User: The target is the tRNA-binding domain of Chlorobium limicola methionine--tRNA ligase: DFLKVDLRVATVLGAEKVKKAGKLLKLQLKVGTEARQVLAGIAQFYSPEEMVGKQVVLVANLAERTIRGEISQGMILAVEGADGRLCVVEPVGDEINGQQIQ

The starting nanobody, numbered sequentially along its chain, is: QVQLQESGGGVVGPGGSLRLACAFSGRTPSKFIIAWFRQTPGEERDFVAAIEWRDGGTSYGDFVEGRFTITRDNAKNTVNLQMNFLKPEDTADYYCAAVEVGRRGRSWDYWGQGTQVTVSS

Folding the sequences together gives this model.
């Protein structure tokens, strides 16, 4: 039996660098009507300003973790490019917040 | 095409309150997130608060610690930032910014000119 990975579109409503963890951003995500906090190792490539307003792909069915004293309630998808730069996966569309990726 | 105009800055003593306003014009705000940022000279810009216009979802920077409240006024197309219990470290230029949800590329498309908040004894 295979477990279904639950991929959802989420909207970034807030972003901050994590103190004493220079690679991490703390993201406040909206997934449908639900709020989630997620930590992502993208701070070397994305500023907090760049992230707010983006729609991202959230792995919604992961166990909660604590990382550097902050709670993370999932992960967002990113792709590593040939030059080692991380690129966040961004779906395109109107009013797609909360939708499942198929 | 979108214009943002801040108002409400000024000088206040520690523990005081100020209410900032950001007037949004040029387009309807319905697809936008509108946020406040602040900056002191020589520092990176700090995220203060954001509100998604369509459903009123909000987020706040950690340093706010419950002291500020962001709201929207649908009738006036304004976003307000109520700032209470102000501290000297809240002294900064405060900027209103807007980004269309789901837009790729540039992080924040529209910025106001800023309004100065000074907290001094």
């Amino acid at each position: 039996d295979f477990l279904k990975v639950d991929l959802r579109v989420a909207t970034v409503l807030g972003a901050e660098k994590v103190k004493k963890a220079g690679k991490l951003l703390k993201l406040q995500l909206k997934v449908g009507t639900e709020a989630r906090q997620v930590l992502a190792g993208i701070a070397q490539f994305y500023s907090p300003e760049e992230m707010v307003g983006k729609q991202v792909v959230l792995v919604a069915n992961l166990a909660e973790r604590t990382i550097r004293g902050e709670i993370s309630q999932g992960m967002i998808l990113a792709v590593e490019g040939a030059d080692g730069r991380l690129c966040v996966v961004e779906p395109v569309g109107d009013e797609i917040n909360g939708q499942q990726i198929q | 095409q979108v214009q943002l105009q801040e108002s409400g800055g000024g000088v206040v003593g520690p523990g005081g309150s100020l209410r900032l306003a950001c007037a949004f014009s040029g387009r309807t705000p319905s697809k936008f997130i509108i946020a406040w940022f602040r900056q002191t000279p020589g520092e990176e810009r700090d995220f203060v608060a954001a509100i998604e216009w369509r459903d009123g979802g909000t987020s706040y920077g950690d340093f706010v610690e419950g002291r500020f409240t962001i709201t929207r006024d649908n009738a006036k197309n304004t976003v307000n930032l109520q700032m209470n219990f102000l501290k000297p470290e809240d002294t900064a230029d405060y900027y209103c910014a807007a980004v269309e949800v789901g837009r790729r590329g540039r992080s924040w498309d529209y910025w106001g000119q800023g309004t100065q908040v000074t907290v001094s004894s």

Where do they meet?

Model: The nanobody covers target strands bearing Leu13, Gln28, Lys30 and Gln55, along with nearby Glu49 and Val52. Every structure and outcome here is a prediction, with no laboratory measurement behind it.

User: What does I33Y+R104S do? Binder Ile33, in CDR1, packs against target Leu13 and Val52; Arg104 grazes target Glu90.

Model: It is computed to be strongly unfavorable, with no reliable pose. Tyrosine may crowd that hydrophobic patch, though either change could be responsible.

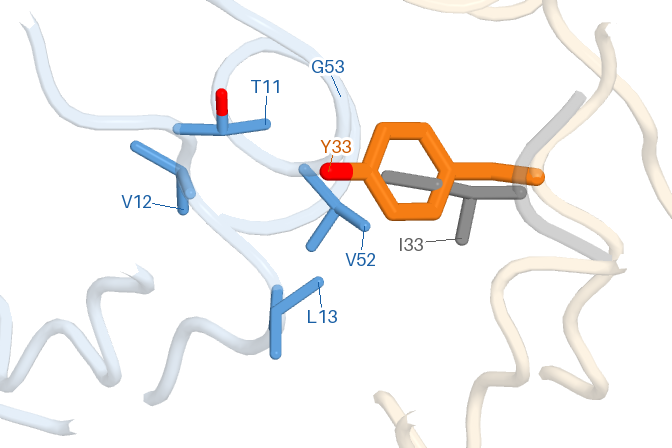
I33Y near target Leu13 and Val52, with the old side chain gray, the new orange and target residues blue. These views use one predicted model apiece and draw its polar contacts as dashes; the text follows the consensus of the predictions, so the two can differ.

User: And S59Y+G105E? Binder Ser59, in CDR2, hydrogen-bonds to target Leu13's backbone and contacts Gln28; Gly105 skims target Lys54.

Model: This candidate is computed to be unfavorable, and its placement is uncertain. A rigid ring may fit poorly against the strand, but the glutamate could also matter.

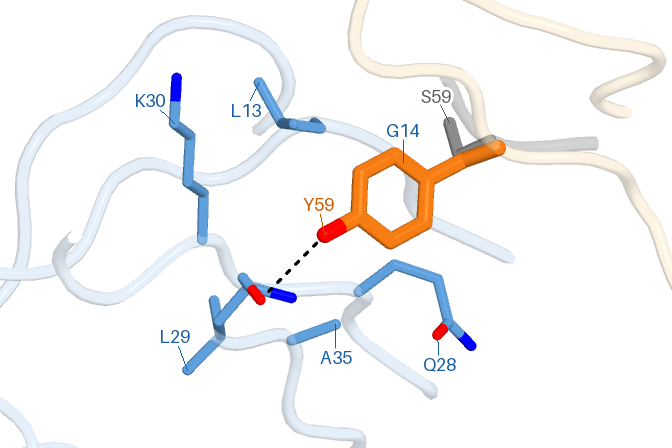
S59Y beside target Leu13 and Gln28.

User: What about G105Y+S107G, where CDR3 brushes target Lys54 and Glu49?

Model: The computed effect is neutral. Tyr105 finds no lasting partner and Gly107 stays peripheral, suggesting neither position contributes much. Binder Arg54 gains contact with target Glu95.

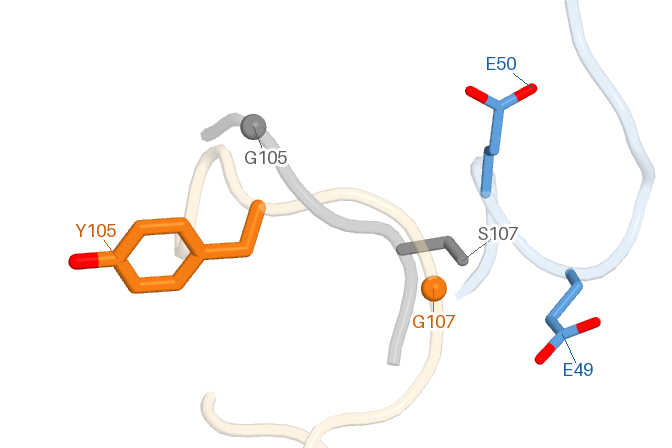
S107G+G105Y near target Glu49 and Glu50.

User: K31R+R104N? Binder Lys31 has no regular partner, and Arg104 grazes target Glu90.

Model: It is computed to make little difference. Arg31 forms a salt bridge with target Asp94, perhaps too exposed to count, while Asn104 skims target Glu90 and Val92.

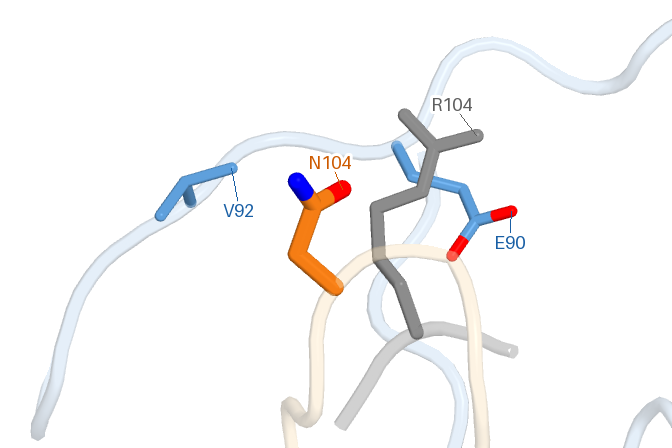
R104N near target Glu90 and Val92.

User: How about E52L+G57A? Both CDR2 residues lightly touch target Leu13, and Glu52 also brushes Lys30.

Model: The pair is computed to be favorable and becomes the running best. Binder Leu52 keeps those light contacts, and Ala57 packs against target Lys30. Nonpolar groups plausibly suit lysine's hydrocarbon stem, though the credit cannot be divided.

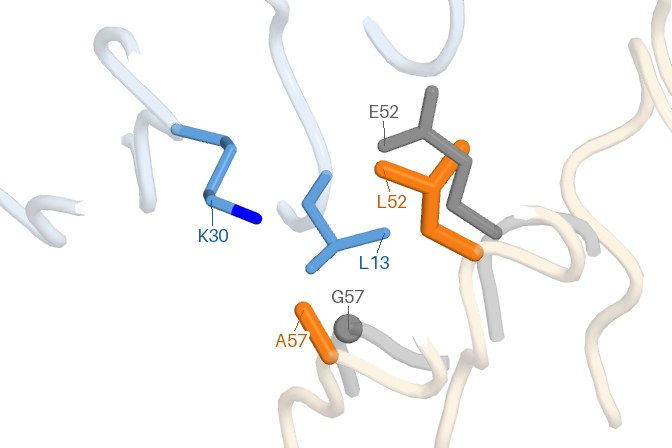
E52L+G57A beside target Leu13 and Lys30.

User: S59G+S107E? Binder Ser59 bonds to target Leu13, and Ser107 now rests against target Glu50.

Model: The result is computed to be neutral. Both positions lose grip, but binder Tyr60 gains a backbone hydrogen bond to target Gln28, possibly compensating.

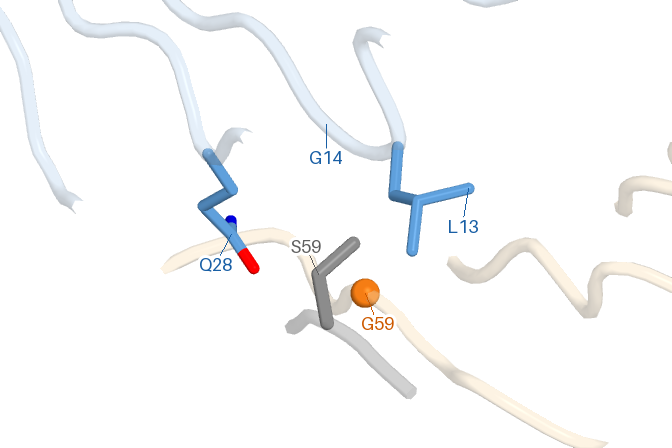
S59G near target Leu13 and Gln28.

User: D55Y+T58R? Binder Asp55 forms a salt bridge with target Lys30; Thr58 skims Leu13.

Model: That is computed to be highly unfavorable, leaving no dependable pose. Removing an acid and adding a base near the target's lysine may both hurt.

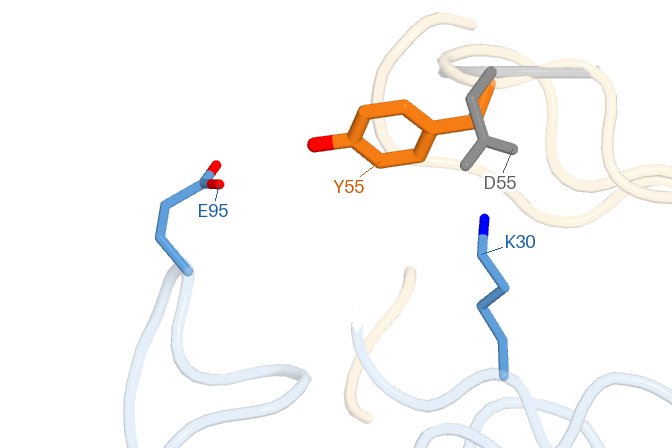
D55Y laid onto the earlier pose, near target Lys30 and Glu95.

User: S59R+G105S? Those binder positions meet target Leu13 and Gln28, and faintly Lys54, respectively.

Model: The computed outcome is essentially unchanged. Arg59 preserves the hydrogen bond and adds packing on target Gly14, while several contacts elsewhere disappear. A long, flexible side chain apparently fits.

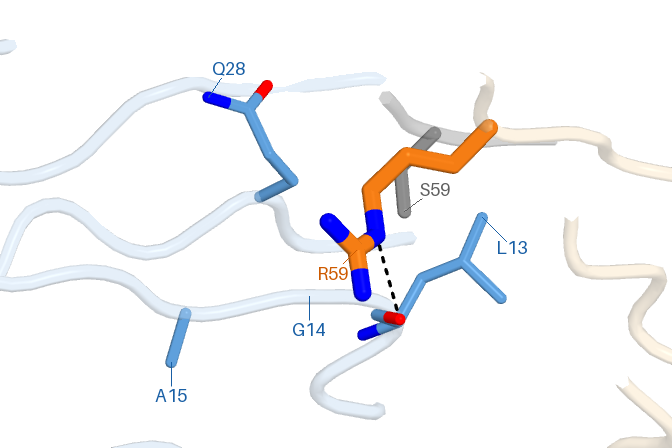
S59R against target Leu13, Gly14 and Gln28.

User: Consider I33S+V99H+V101M+W108Y. Binder Ile33 covers target Leu13 and Val52, Val99 grazes Val52, Val101 contacts Gln55, and Trp108 meets Glu49 and Val52.

Model: These changes are computed to be very unfavorable, and no clear pose emerges. Reshaping so much nonpolar surface probably spoils the fit.

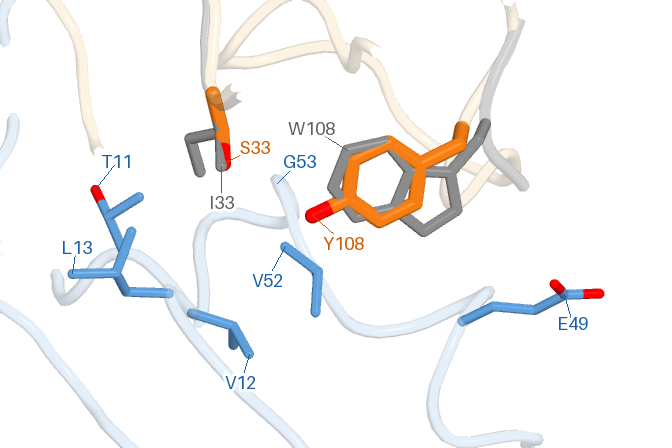
W108Y+I33S laid onto the earlier pose, near target Leu13, Glu49 and Val52.

User: D55E+G102A? Binder Asp55 pairs with target Lys30, and Gly102 makes a backbone hydrogen bond with target Gly53.

Model: It is computed to be unfavorable. Both interactions survive and Ala102 adds packing on target Gln55, so contacts don't explain it. The loop may prefer glycine's flexibility.

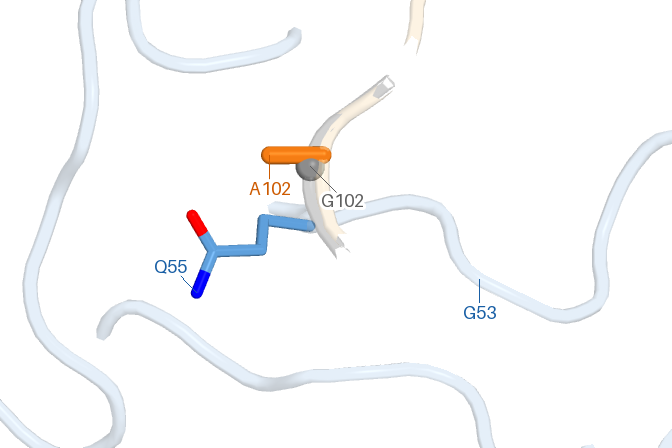
G102A beside target Gly53 and Gln55.

User: I33W+E100S? Binder Ile33 sits on target Leu13 and Val52; Glu100 brushes Gly53.

Model: This is computed to be sharply unfavorable, without a trustworthy pose. As with tyrosine, bulk at binder position 33 is a suspect.

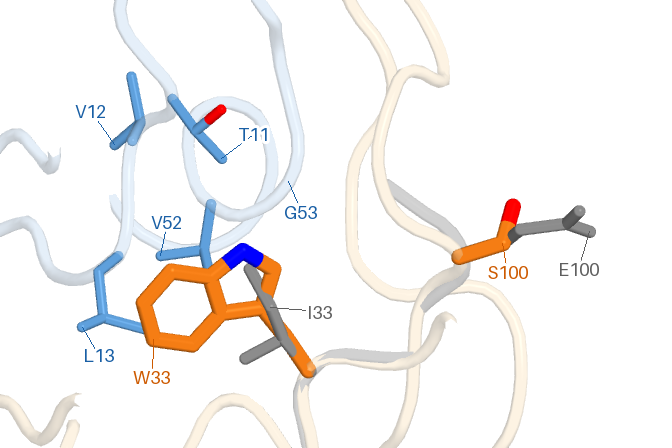
I33W+E100S laid onto the earlier pose, near target Leu13, Val52 and Gly53.

User: I51L+D109Y? Binder Ile51 hardly reaches target Leu13, and Asp109 has no consistent contact.

Model: Together they are computed to be favorable, giving a new running best. Neither gains contacts, so the effect looks indirect. Binder Ala50 now packs on target Leu13 and Trp111 on Glu49, while Gly105's backbone bonds to Lys54. Ile33 loses target Val52.

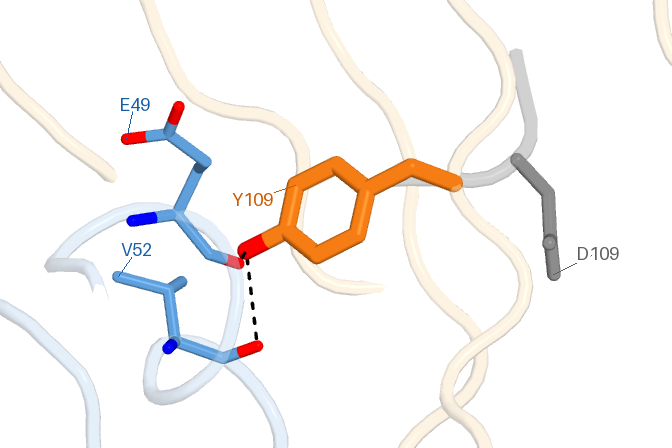
D109Y with target Glu49 and Val52.

User: D55E+T58I? Binder Asp55 pairs with target Lys30, and Thr58 grazes Leu13.

Model: The effect is computed to be negligible. Glu55 keeps the salt bridge, though the recent Ala50 and Gly105 contacts vanish. Either acid seems acceptable, which points toward G102A in the earlier setback.

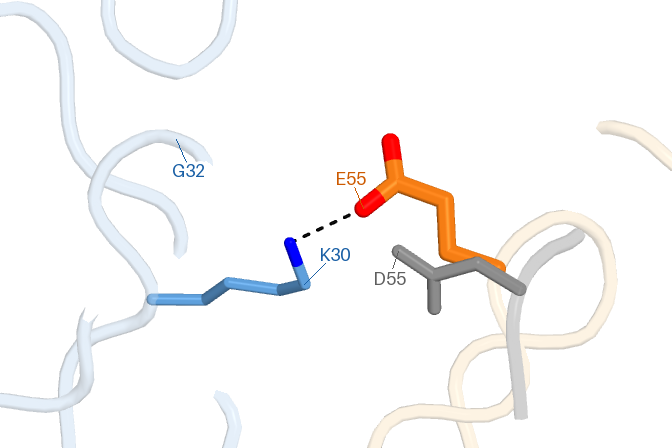
D55E beside target Lys30.

User: L51I+R103F+S107D+Y109A? Binder Leu51 skims target Leu13, Arg103 skims Glu90, Ser107 brushes Glu50 and Lys54, and Tyr109 has no steady partner.

Model: The set is computed to be favorable and takes over as the running best. Ile51 still grazes target Leu13 and the other three hold no steady contact, leaving the gain unexplained. Evidently neither Leu51 nor Tyr109 is essential.

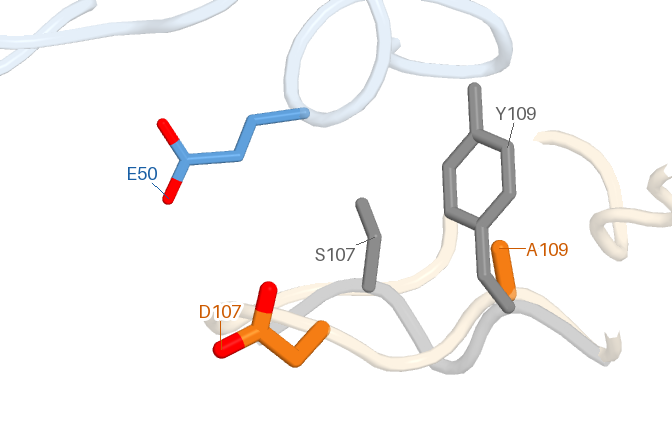
S107D+Y109A near target Glu50, with the old binder laid onto the new pose.

User: L52N+D55Y+A57G+V101T? Binder Leu52, Asp55 and Ala57 all engage target Lys30; Val101 contacts Gln55.

Model: The combination is computed to be severely unfavorable, with no credible pose. Stripping both charge pairing and nonpolar cover from target Lys30 is a likely cause.

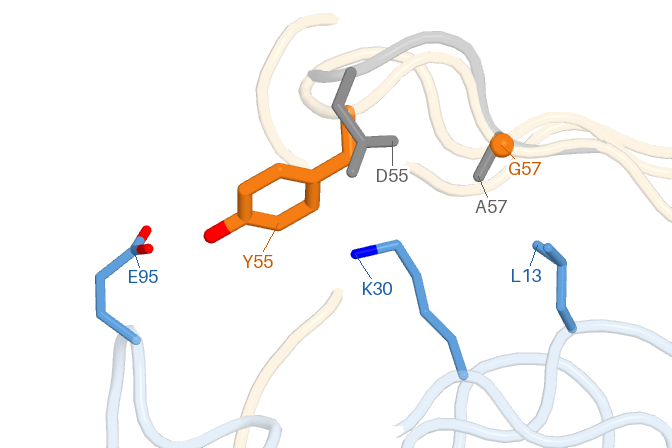
D55Y+A57G laid onto the earlier pose, near target Leu13 and Lys30.

User: I33L+A57G+V99S+G105P? Binder Ile33 contacts target Leu13, Ala57 contacts Lys30, Val99 skims Val52 and Gly53, and Gly105 has no stable partner.

Model: They are computed to be strongly unfavorable, and the pose is unresolved. Altered packing or a proline-stiffened CDR3 could be responsible.

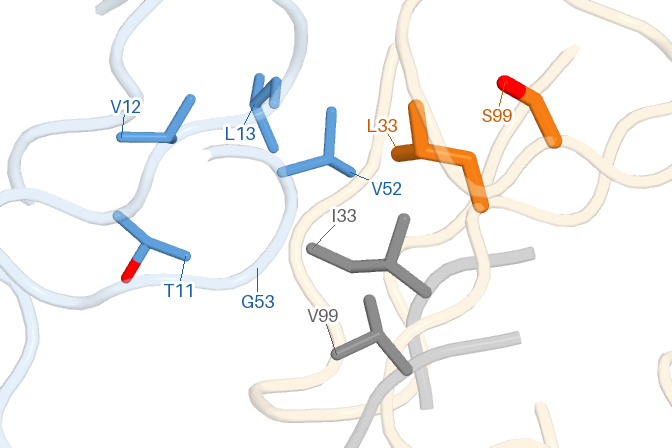
I33L+V99S near target Leu13, Val52 and Gly53.

User: V101I+A109D? Binder Val101 packs against target Gln55; Ala109 makes no regular contact.

Model: This pair is computed to be very unfavorable. Ile101 still meets target Gln55, but binder Ala50 loses Leu13. The extra carbon may shift the fit, or restoring Asp109, whose removal accompanied an earlier gain, may disturb CDR3.

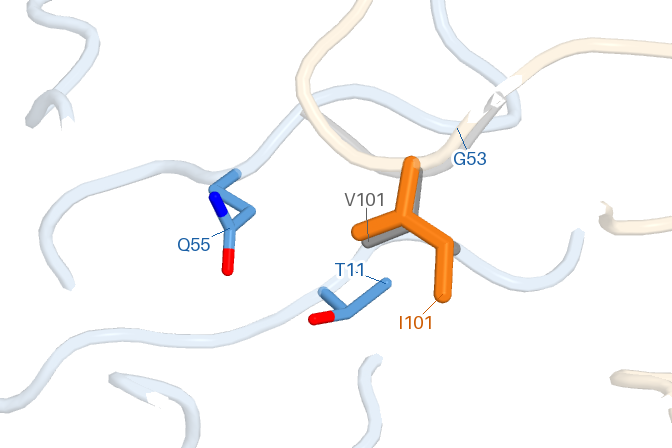
V101I beside target Gly53 and Gln55.

User: S59F+V101H+G102Y+G105E? Binder Ser59 bonds to target Leu13, Val101 contacts Gln55, Gly102 bonds to Gly53, and Gly105 lacks a partner.

Model: It is computed to be highly unfavorable, with no convincing placement. Three new rings may crowd close contacts, although Glu105 again clouds the interpretation.

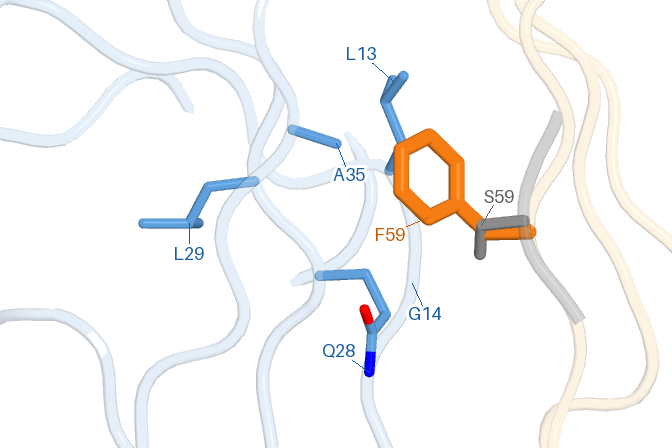
S59F near target Leu13 and Gln28.

User: L52V+G102R+F103N+D107Y? Binder Leu52 packs on target Lys30 and Gly102 bonds to Gly53; Phe103 and Asp107 have no steady partners.

Model: The candidate is computed to be unfavorable by a wide margin. Binder Val52 shifts to target Leu13, Arg102 trades the backbone bond for a salt bridge with Asp94, and Tyr107 reaches Lys54 and Gln55. These contacts apparently cannot replace those lost.

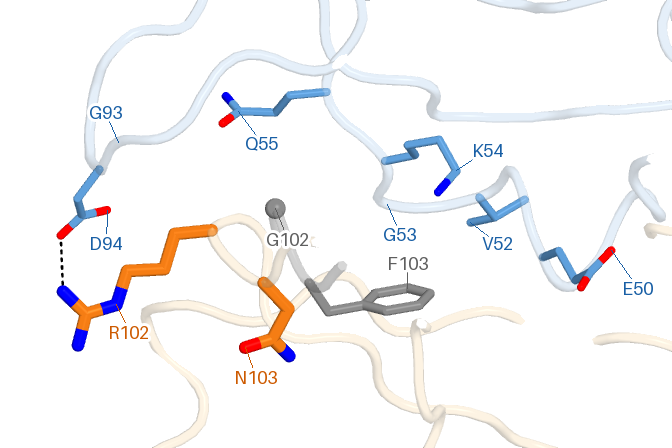
F103N+G102R near target Gly53, Gln55 and Asp94.

User: Which design comes out best overall?

Model: The one carrying E52L+G57A+R103F+S107D+D109A, computed to be far more favorable than the start, with a confidently predicted interface: QVQLQESGGGVVGPGGSLRLACAFSGRTPSKFIIAWFRQTPGEERDFVAAILWRDGATSYGDFVEGRFTITRDNAKNTVNLQMNFLKPEDTADYYCAAVEVGFRGRDWAYWGQGTQVTVSS

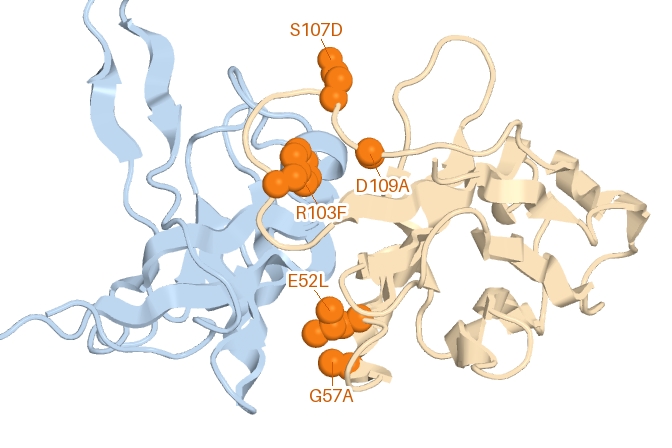
The final complex, target pale blue and binder pale orange, with side chains differing from the start as orange spheres.

User: What does this target want from a binder?

Model: The predictions favor nonpolar cover for target Leu13 from binder Ile33 and Ala50. Around target Lys30, they favor Leu52, Ala57 and an acid at binder position 55. Binder Ser59 bonds to target Leu13's backbone, though glycine and arginine appear tolerated. In CDR3, they favor compact Val101 against target Gln55 and Gly102 bonded to target Gly53.

Binder Phe37, Phe47 and Trp111 add aromatic packing around target Glu49 and Val52, while binder Glu44, Arg54 and Asp62 pair with target Lys17, Glu95 and Lys26, respectively.

The predictions argue against replacing binder Ile33, Val101 or Gly102, placing aromatics at 55 or 59, and restoring Asp109. Every candidate combines changes, so these single-position preferences remain inferences.